The surface this binder covered was mostly loops, rich in proline and phenylalanine, with a few neighbouring strand residues and acidic side chains along its edge. It belonged to a THAP4-like heme-binding beta-barrel domain-containing protein from Actinomycetes.

The target sequence: MTGHDTGVDQSGAPGLPEPHPRMRELAFFVGEWDAPGLFHETPFFPRKEVAKRIVATAEERGFWIMVRIEELATVANPFPLSSRYLWGYEPETDAFVADWFAGNGGRAVQRSRGWEGDRLVFEGALTIAGTGFGLRDTFTRTGEDSFHHLGEIHLDGWIPADEQHAVRTNDALLTTP

The starting binder, a 63-residue minibinder with two helices: MTEIEKAKEEYLKKKDKIMKRFLKKLEKKKKKNDEDSDEADELISKILSAFVSFFFNNQFEIV

Backbone model:
């Protein structure tokens, strides 16, 4: 088919797939967050306090949520790391999927079956320079505008890596265009 | 030397000490129980590989 119909419409066209309804279960995270916390001592880094800023946005017509994570440079955290999560849904396995990429070259792929009560667990593998570790991230809703996060690495068992208490920021007015 | 530059130096020293302490614990574990020896060796190897990667990528810029 060619000519007068101009082929495929660019946006809003009938027949484009819609995001899976379960993506709405992740809507809680959309917004901006101040997330003070700490890194626990592991073989890879010392215990340290870390202030994070988190911005989560719906992307690609709601098929994905991009979560941008920034750390503040401080005396306690002199090598701040930036990273991103991309969260989606895979209907074939009835699972949320997460891809994580960091400013140290680390990469992770995780899956979650969704919320179980107020807990959302992503579990999978972290890869750094060809070496793999289990990686598990637990998000717990603690209020309409707050959550707790615990990150864990699998070494000789699961050990805590980082942990934050996130509160939705009122500074959304300061991020206007 | 600025406060941040001092903090970077101290952080790297702490990181090195922590890795060494952890490996020492794993070596002790190997000596106490022969059946744990292979598991400890595998974990030691993984930790060293990851530590070197973090070392080059995050803490030291080496050509």

The binder's first helix ran past the target's V75, P78 and F79 and along its loop from E41 to P46. The second faced the target's F44, I128, F133 and L155. Every structure and outcome here was computed, and no affinity was measured. Each mutant was made from the best binder so far, the incumbent, and compared with it.

The K15M mutant came out ahead of the starting design in predicted affinity. The lysine in the first helix had rested against the target's F44, whereas methionine only grazed P43, F44 and P46. The pose shifted, and the binder's N58 reached target F79. Removing a charge beside this nonpolar loop may have helped, though the shift blurred the cause. This mutant became the incumbent.

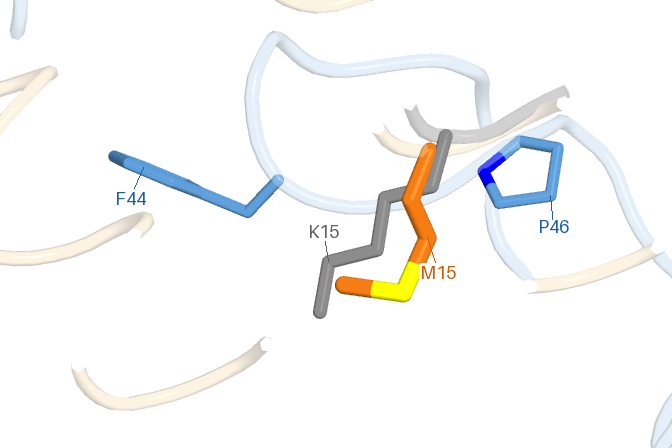
K15M beside target F44 and P46, with the old side chain gray, the new one orange and the target's residues blue. Here and below, any dashes link polar atoms that lie close in one sampled model; the text goes by what most predictions agree on, which may be fewer bonds.

The predicted effect of L12F with N58S on affinity was detrimental. Phenylalanine met the target's F79 as leucine had, but the shorter serine in the second helix lost its hold on that ring. The binder's Y11 also lost a hydrogen bond to target K48. Either mutation could have been responsible, and neither was kept.

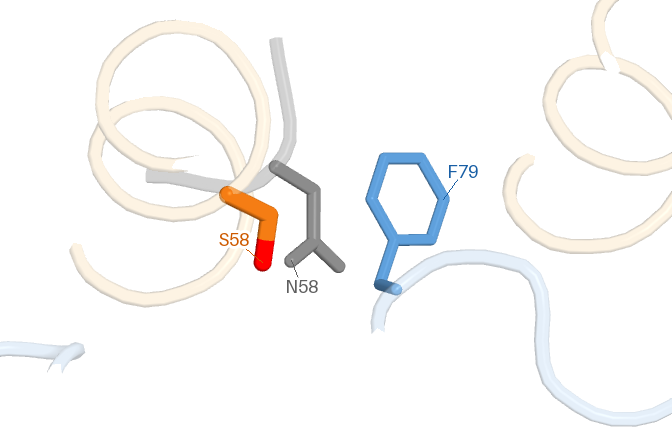
N58S and the target's F79.

Introducing L43G gave looser binding in the model. The leucine had lain against the target's L155 and D156, and glycine, with no side chain, made no lasting contact. The binder's Y11 also came away from target K48. Glycine probably cost both nonpolar surface and helix stability, so leucine stayed.

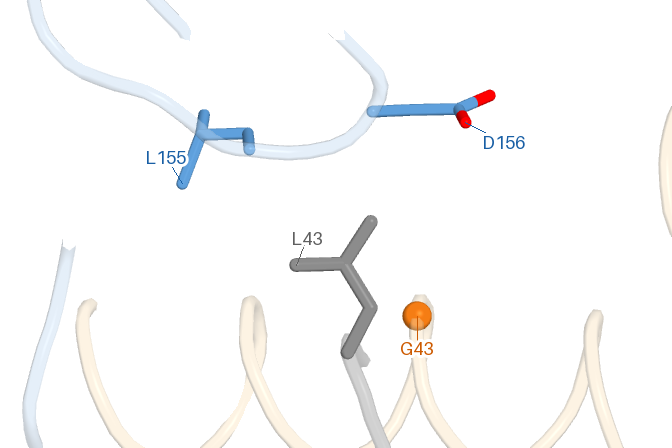
L43G with target L155 and D156.

The predicted affinity conferred by I18V, E39R, A50V and N57Q together exceeded the incumbent's. Valine 18 kept the contacts with target E41 and P46, and valine 50 put more nonpolar bulk against target F44 and F133. Arginine 39 formed a salt bridge with the target's D156, where glutamate had made no stable contact, while glutamine 57 gave up a hydrogen bond to the backbone of target N104. No single mutation could take the credit, and all four were carried forward.

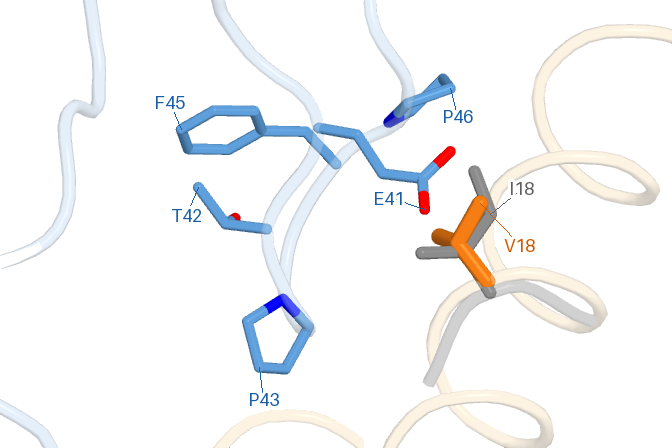
I18V beside the target loop containing E41, P43 and P46.

L12M with M19L left the modelled complex about as stable as before. Methionine 12 only brushed the target's F79, and position 19 remained at the fringe of target P43. The binder's tail picked up contacts with target F39, I128 and I153, but these brought no net benefit, and the incumbent stood.

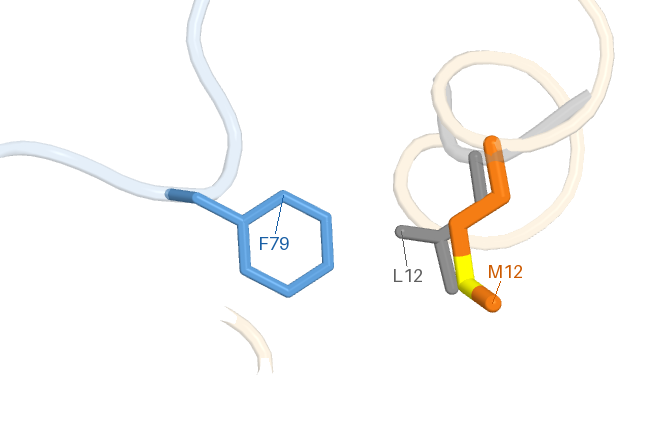
L12M next to target F79.

A mutant combining M19H, F22H, S37A and S53Y came out about even in predicted affinity. Histidine 19 hydrogen-bonded to the backbone of target P43, and histidine 22 to target E41 while staying against T42 and P43. Tyrosine 53 reached the target's N104, I128 and A129, and position 37 remained off the interface. Burying polar groups means stripping water from them, which may have offset the new bonds. None was kept.

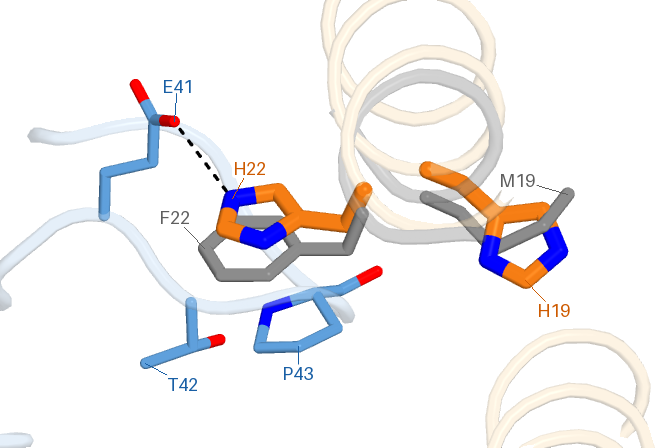
F22H and M19H along target E41, T42 and P43.

S53Y alone had no clear expected effect on affinity. Serine had just skimmed the target's A129, whereas tyrosine lay against I128 and A129 and hydrogen-bonded to the N104 backbone. The site evidently had room for a ring, but the extra contacts did not improve the prediction, and serine stayed.

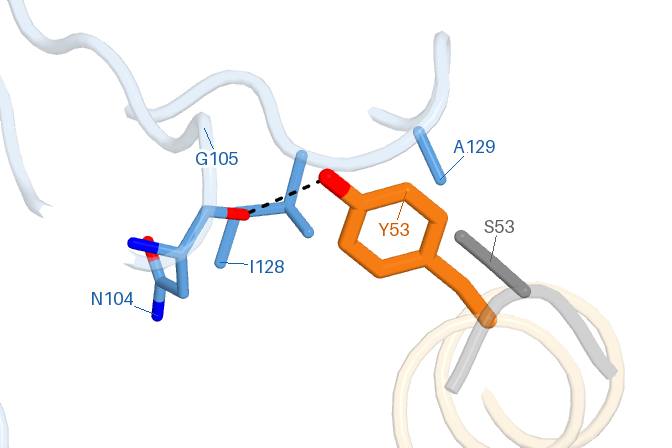
S53Y among target N104, I128 and A129.

With K46L and I62T, the model gave weaker binding. The binder's lysine had done two jobs, laying its carbon chain against target T131 and F133 and hydrogen-bonding to the backbone of G132. Leucine could do only the first. Threonine 62 also lost a faint contact with target F79, so the missing hydrogen bond was a plausible but unproven cause. Both were dropped.

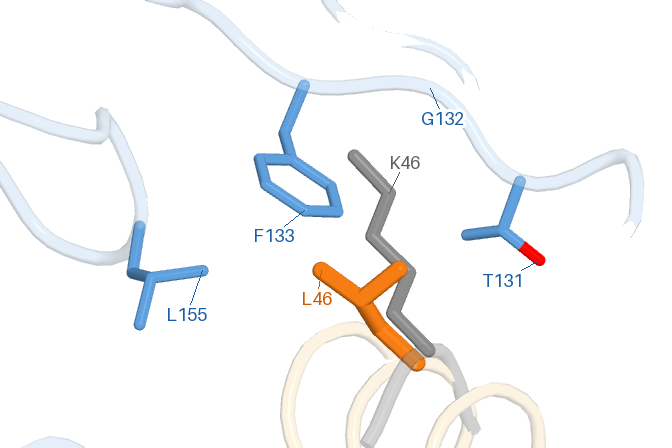
K46L against target T131, G132 and F133.

I4M with S49K surpassed the incumbent in predicted affinity. Near the start of the first helix, isoleucine had touched the target's V75, and the longer methionine reached T74 and P78 instead. Lysine 49 only skimmed target A129, much as serine had. Elsewhere, the binder's V50 gained target I128, and its F54 gained target F44 and N104, suggesting a better-seated second helix. The pair was kept, with the credit undivided.

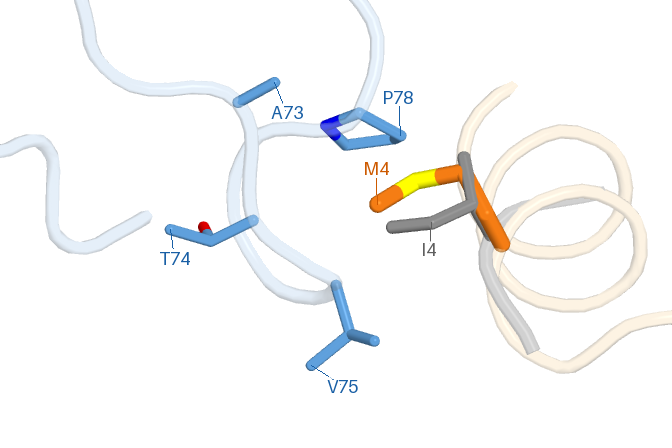
I4M beside target T74, V75 and P78.

R21K left the predicted stability of the complex essentially unchanged. Lysine made the same salt bridge to the target's E41 as arginine, so either positive side chain seemed to serve at this spot on the first helix. The incumbent kept its arginine.

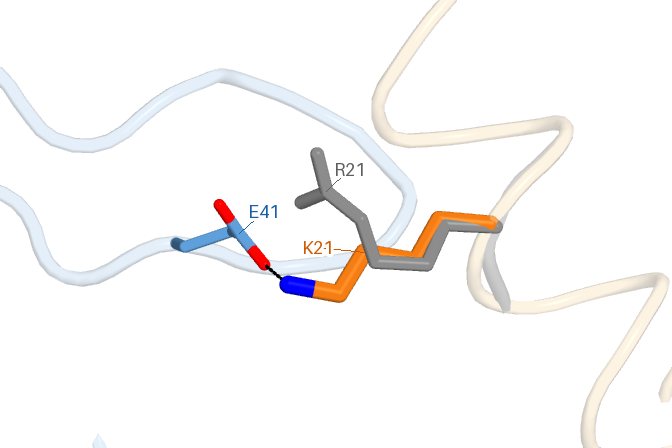
R21K facing target E41.

The F22M mutant fell behind in predicted affinity. The binder's phenylalanine had spanned target E41, T42 and P43, while methionine held only P43, and several contacts elsewhere rearranged. A flat ring probably covered this stretch better than a flexible chain, which would also fit histidine being tolerated in the earlier combination. Phenylalanine stayed.

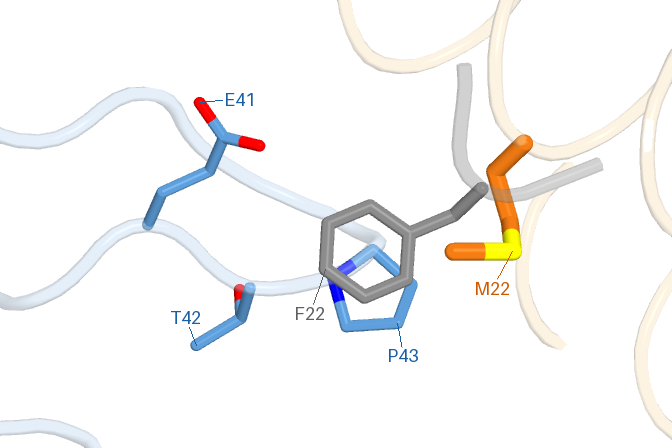
F22M over target E41, T42 and P43.

The computed effect of L43F on affinity was unfavorable. Phenylalanine touched the target's L155 and D156 just as leucine had, so the contacts did not explain the loss. With glycine also faring worse, the site seemed to prefer a medium-sized aliphatic side chain, and leucine was retained.

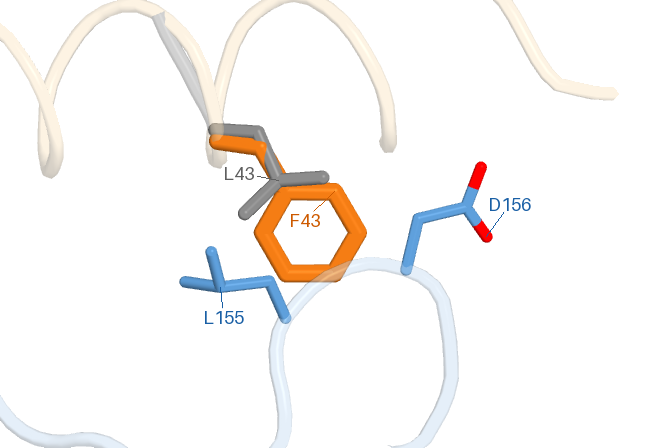
L43F with target L155 and D156.

Introducing E61K left predicted binding steady. Both side chains, near the end of the second helix, leaned on the target's F79, presumably through their carbon chains, which would explain why the sign of the charge mattered little. The binder's Q57 and I62 lost their contacts with target N104 and F79, respectively. The mutation was not adopted.

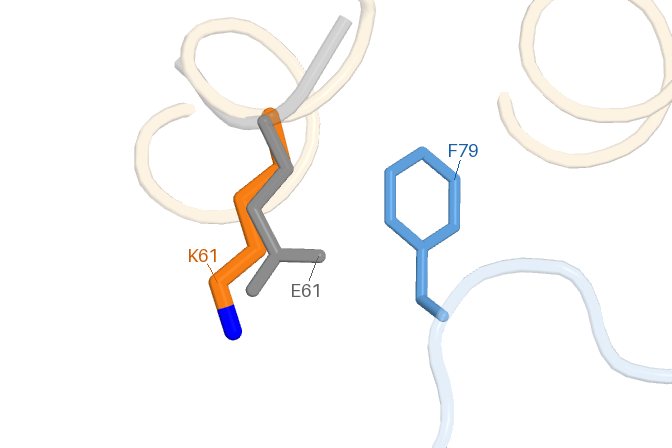
E61K beside target F79.

V18A conferred a higher predicted affinity than the incumbent's. Valine had touched the target's E41 and P46, and alanine kept only E41. Farther along the helix, however, binder M19 settled against target P43, binder F22 traded target E41 and T42 for L155, and binder L26 reached target D156. The smaller, helix-friendly residue may have let the helix sit closer to the target. This mutant became the incumbent.

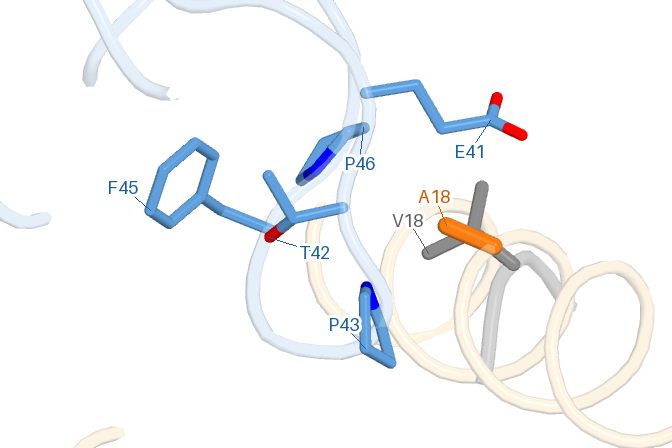
V18A beside the target loop containing E41, P43 and P46.

Y11Q destabilized the modelled complex. The binder's tyrosine had sat among target P46, K48, P78 and F79 and hydrogen-bonded to K48. Glutamine kept the prolines and F79 but lost K48 entirely, and the second helix gave up contacts with target F44 and N104. An aromatic ring with a polar tip apparently suited this mixed site better, so tyrosine stayed.

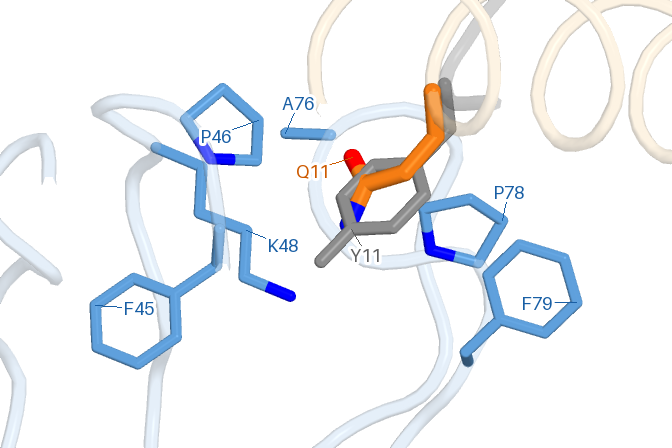
Y11Q among target P46, K48, P78 and F79.

The mutant carrying A7L, L43A, K46E and V50E came out far behind in predicted affinity. The model could not place it reliably, leaving no new contacts to read. In the incumbent, these binder positions had faced the target's V75, its L155 and D156, its T131 to F133 stretch, and its F44, I128 and F133, respectively. Glutamate at 50 would put a charge in a greasy patch, and glutamate at 46 could not donate lysine's hydrogen bond. Those were likely liabilities, but no mutation was isolated, and all were discarded.

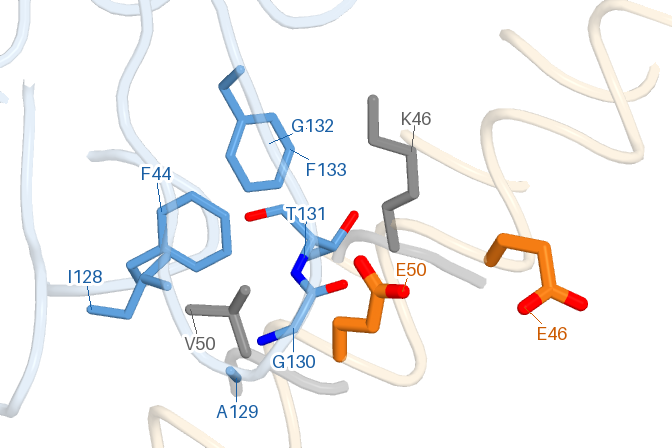
V50E and K46E, laid onto the earlier design's pose, near target F44, I128, G132 and F133.

The predicted effect of Y11Q with A18V on affinity was strongly detrimental. Glutamine now held only the target's P78 and F79. Valine regained target P46, but the contacts that binder M19, F22 and L26 had gained with alanine disappeared. Each of these residues had fared worse in a single comparison, and their costs appeared to accumulate. The incumbent stood.

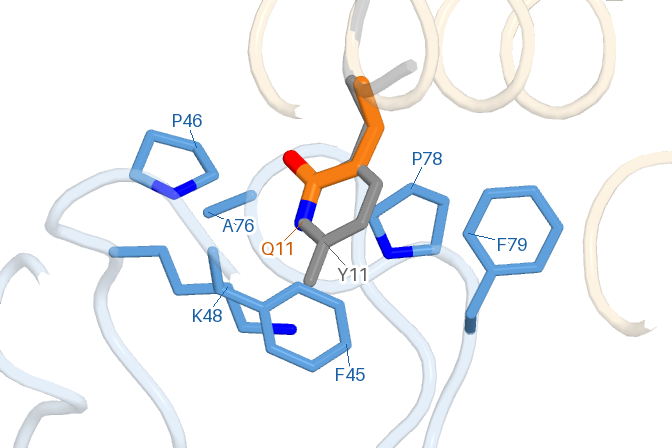
Y11Q with target P46, K48, P78 and F79.

Introducing A18V with F22H loosened predicted binding. Valine touched the target's E41, P43 and P46, and histidine hydrogen-bonded to E41 and kept P43 but lost L155. The binder's Y11 lost its bond to target K48, while its M19 and L26 again came away. Restoring valine could have accounted for the decline, so histidine's share remained uncertain. Neither was kept.

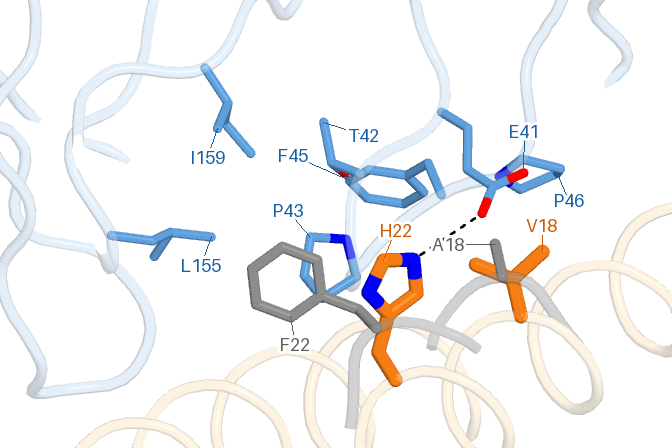
A18V and F22H near target E41, P43, P46 and L155.

The best design overall was therefore the one that emerged from V18A. It carried I4M, K15M, I18A, E39R, S49K, A50V and N57Q relative to the start, and had far better predicted binding and a confidently modelled interface.

Its sequence: MTEMEKAKEEYLKKMDKAMKRFLKKLEKKKKKNDEDSDRADELISKILKVFVSFFFQNQFEIV

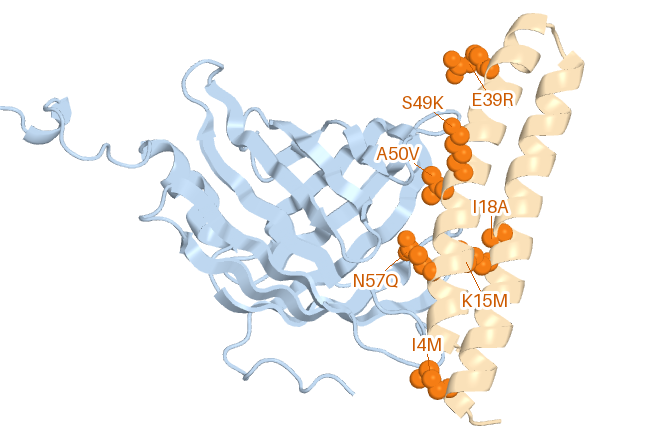
The whole final complex, with the target pale blue, the binder pale orange and the side chains that differ from the start as orange spheres.

On the binder's first helix, the predictions favored tyrosine at 11, bridging the target's prolines and K48, a small alanine at 18, a ring at 22, and methionine over lysine at 15. A positive residue at 21 paired with target E41, and either arginine or lysine served. On the second helix they favored leucine at 43 against target L155. With less certainty, since these positions changed only in combinations, they favored lysine at 46 for the target's G132 backbone and a nonpolar residue at 50, which covered target F44 and I128 alongside binder F54.

The predictions argued against glutamine at 11, extra bulk at 18, methionine at 22, glycine or phenylalanine at 43 and, tentatively, acidic residues at 46 and 50. Added contacts at 53 and a charge reversal at 61 made little difference. What this target appeared to reward was a close nonpolar fit along its loops, supported by well-placed polar bonds at the edges.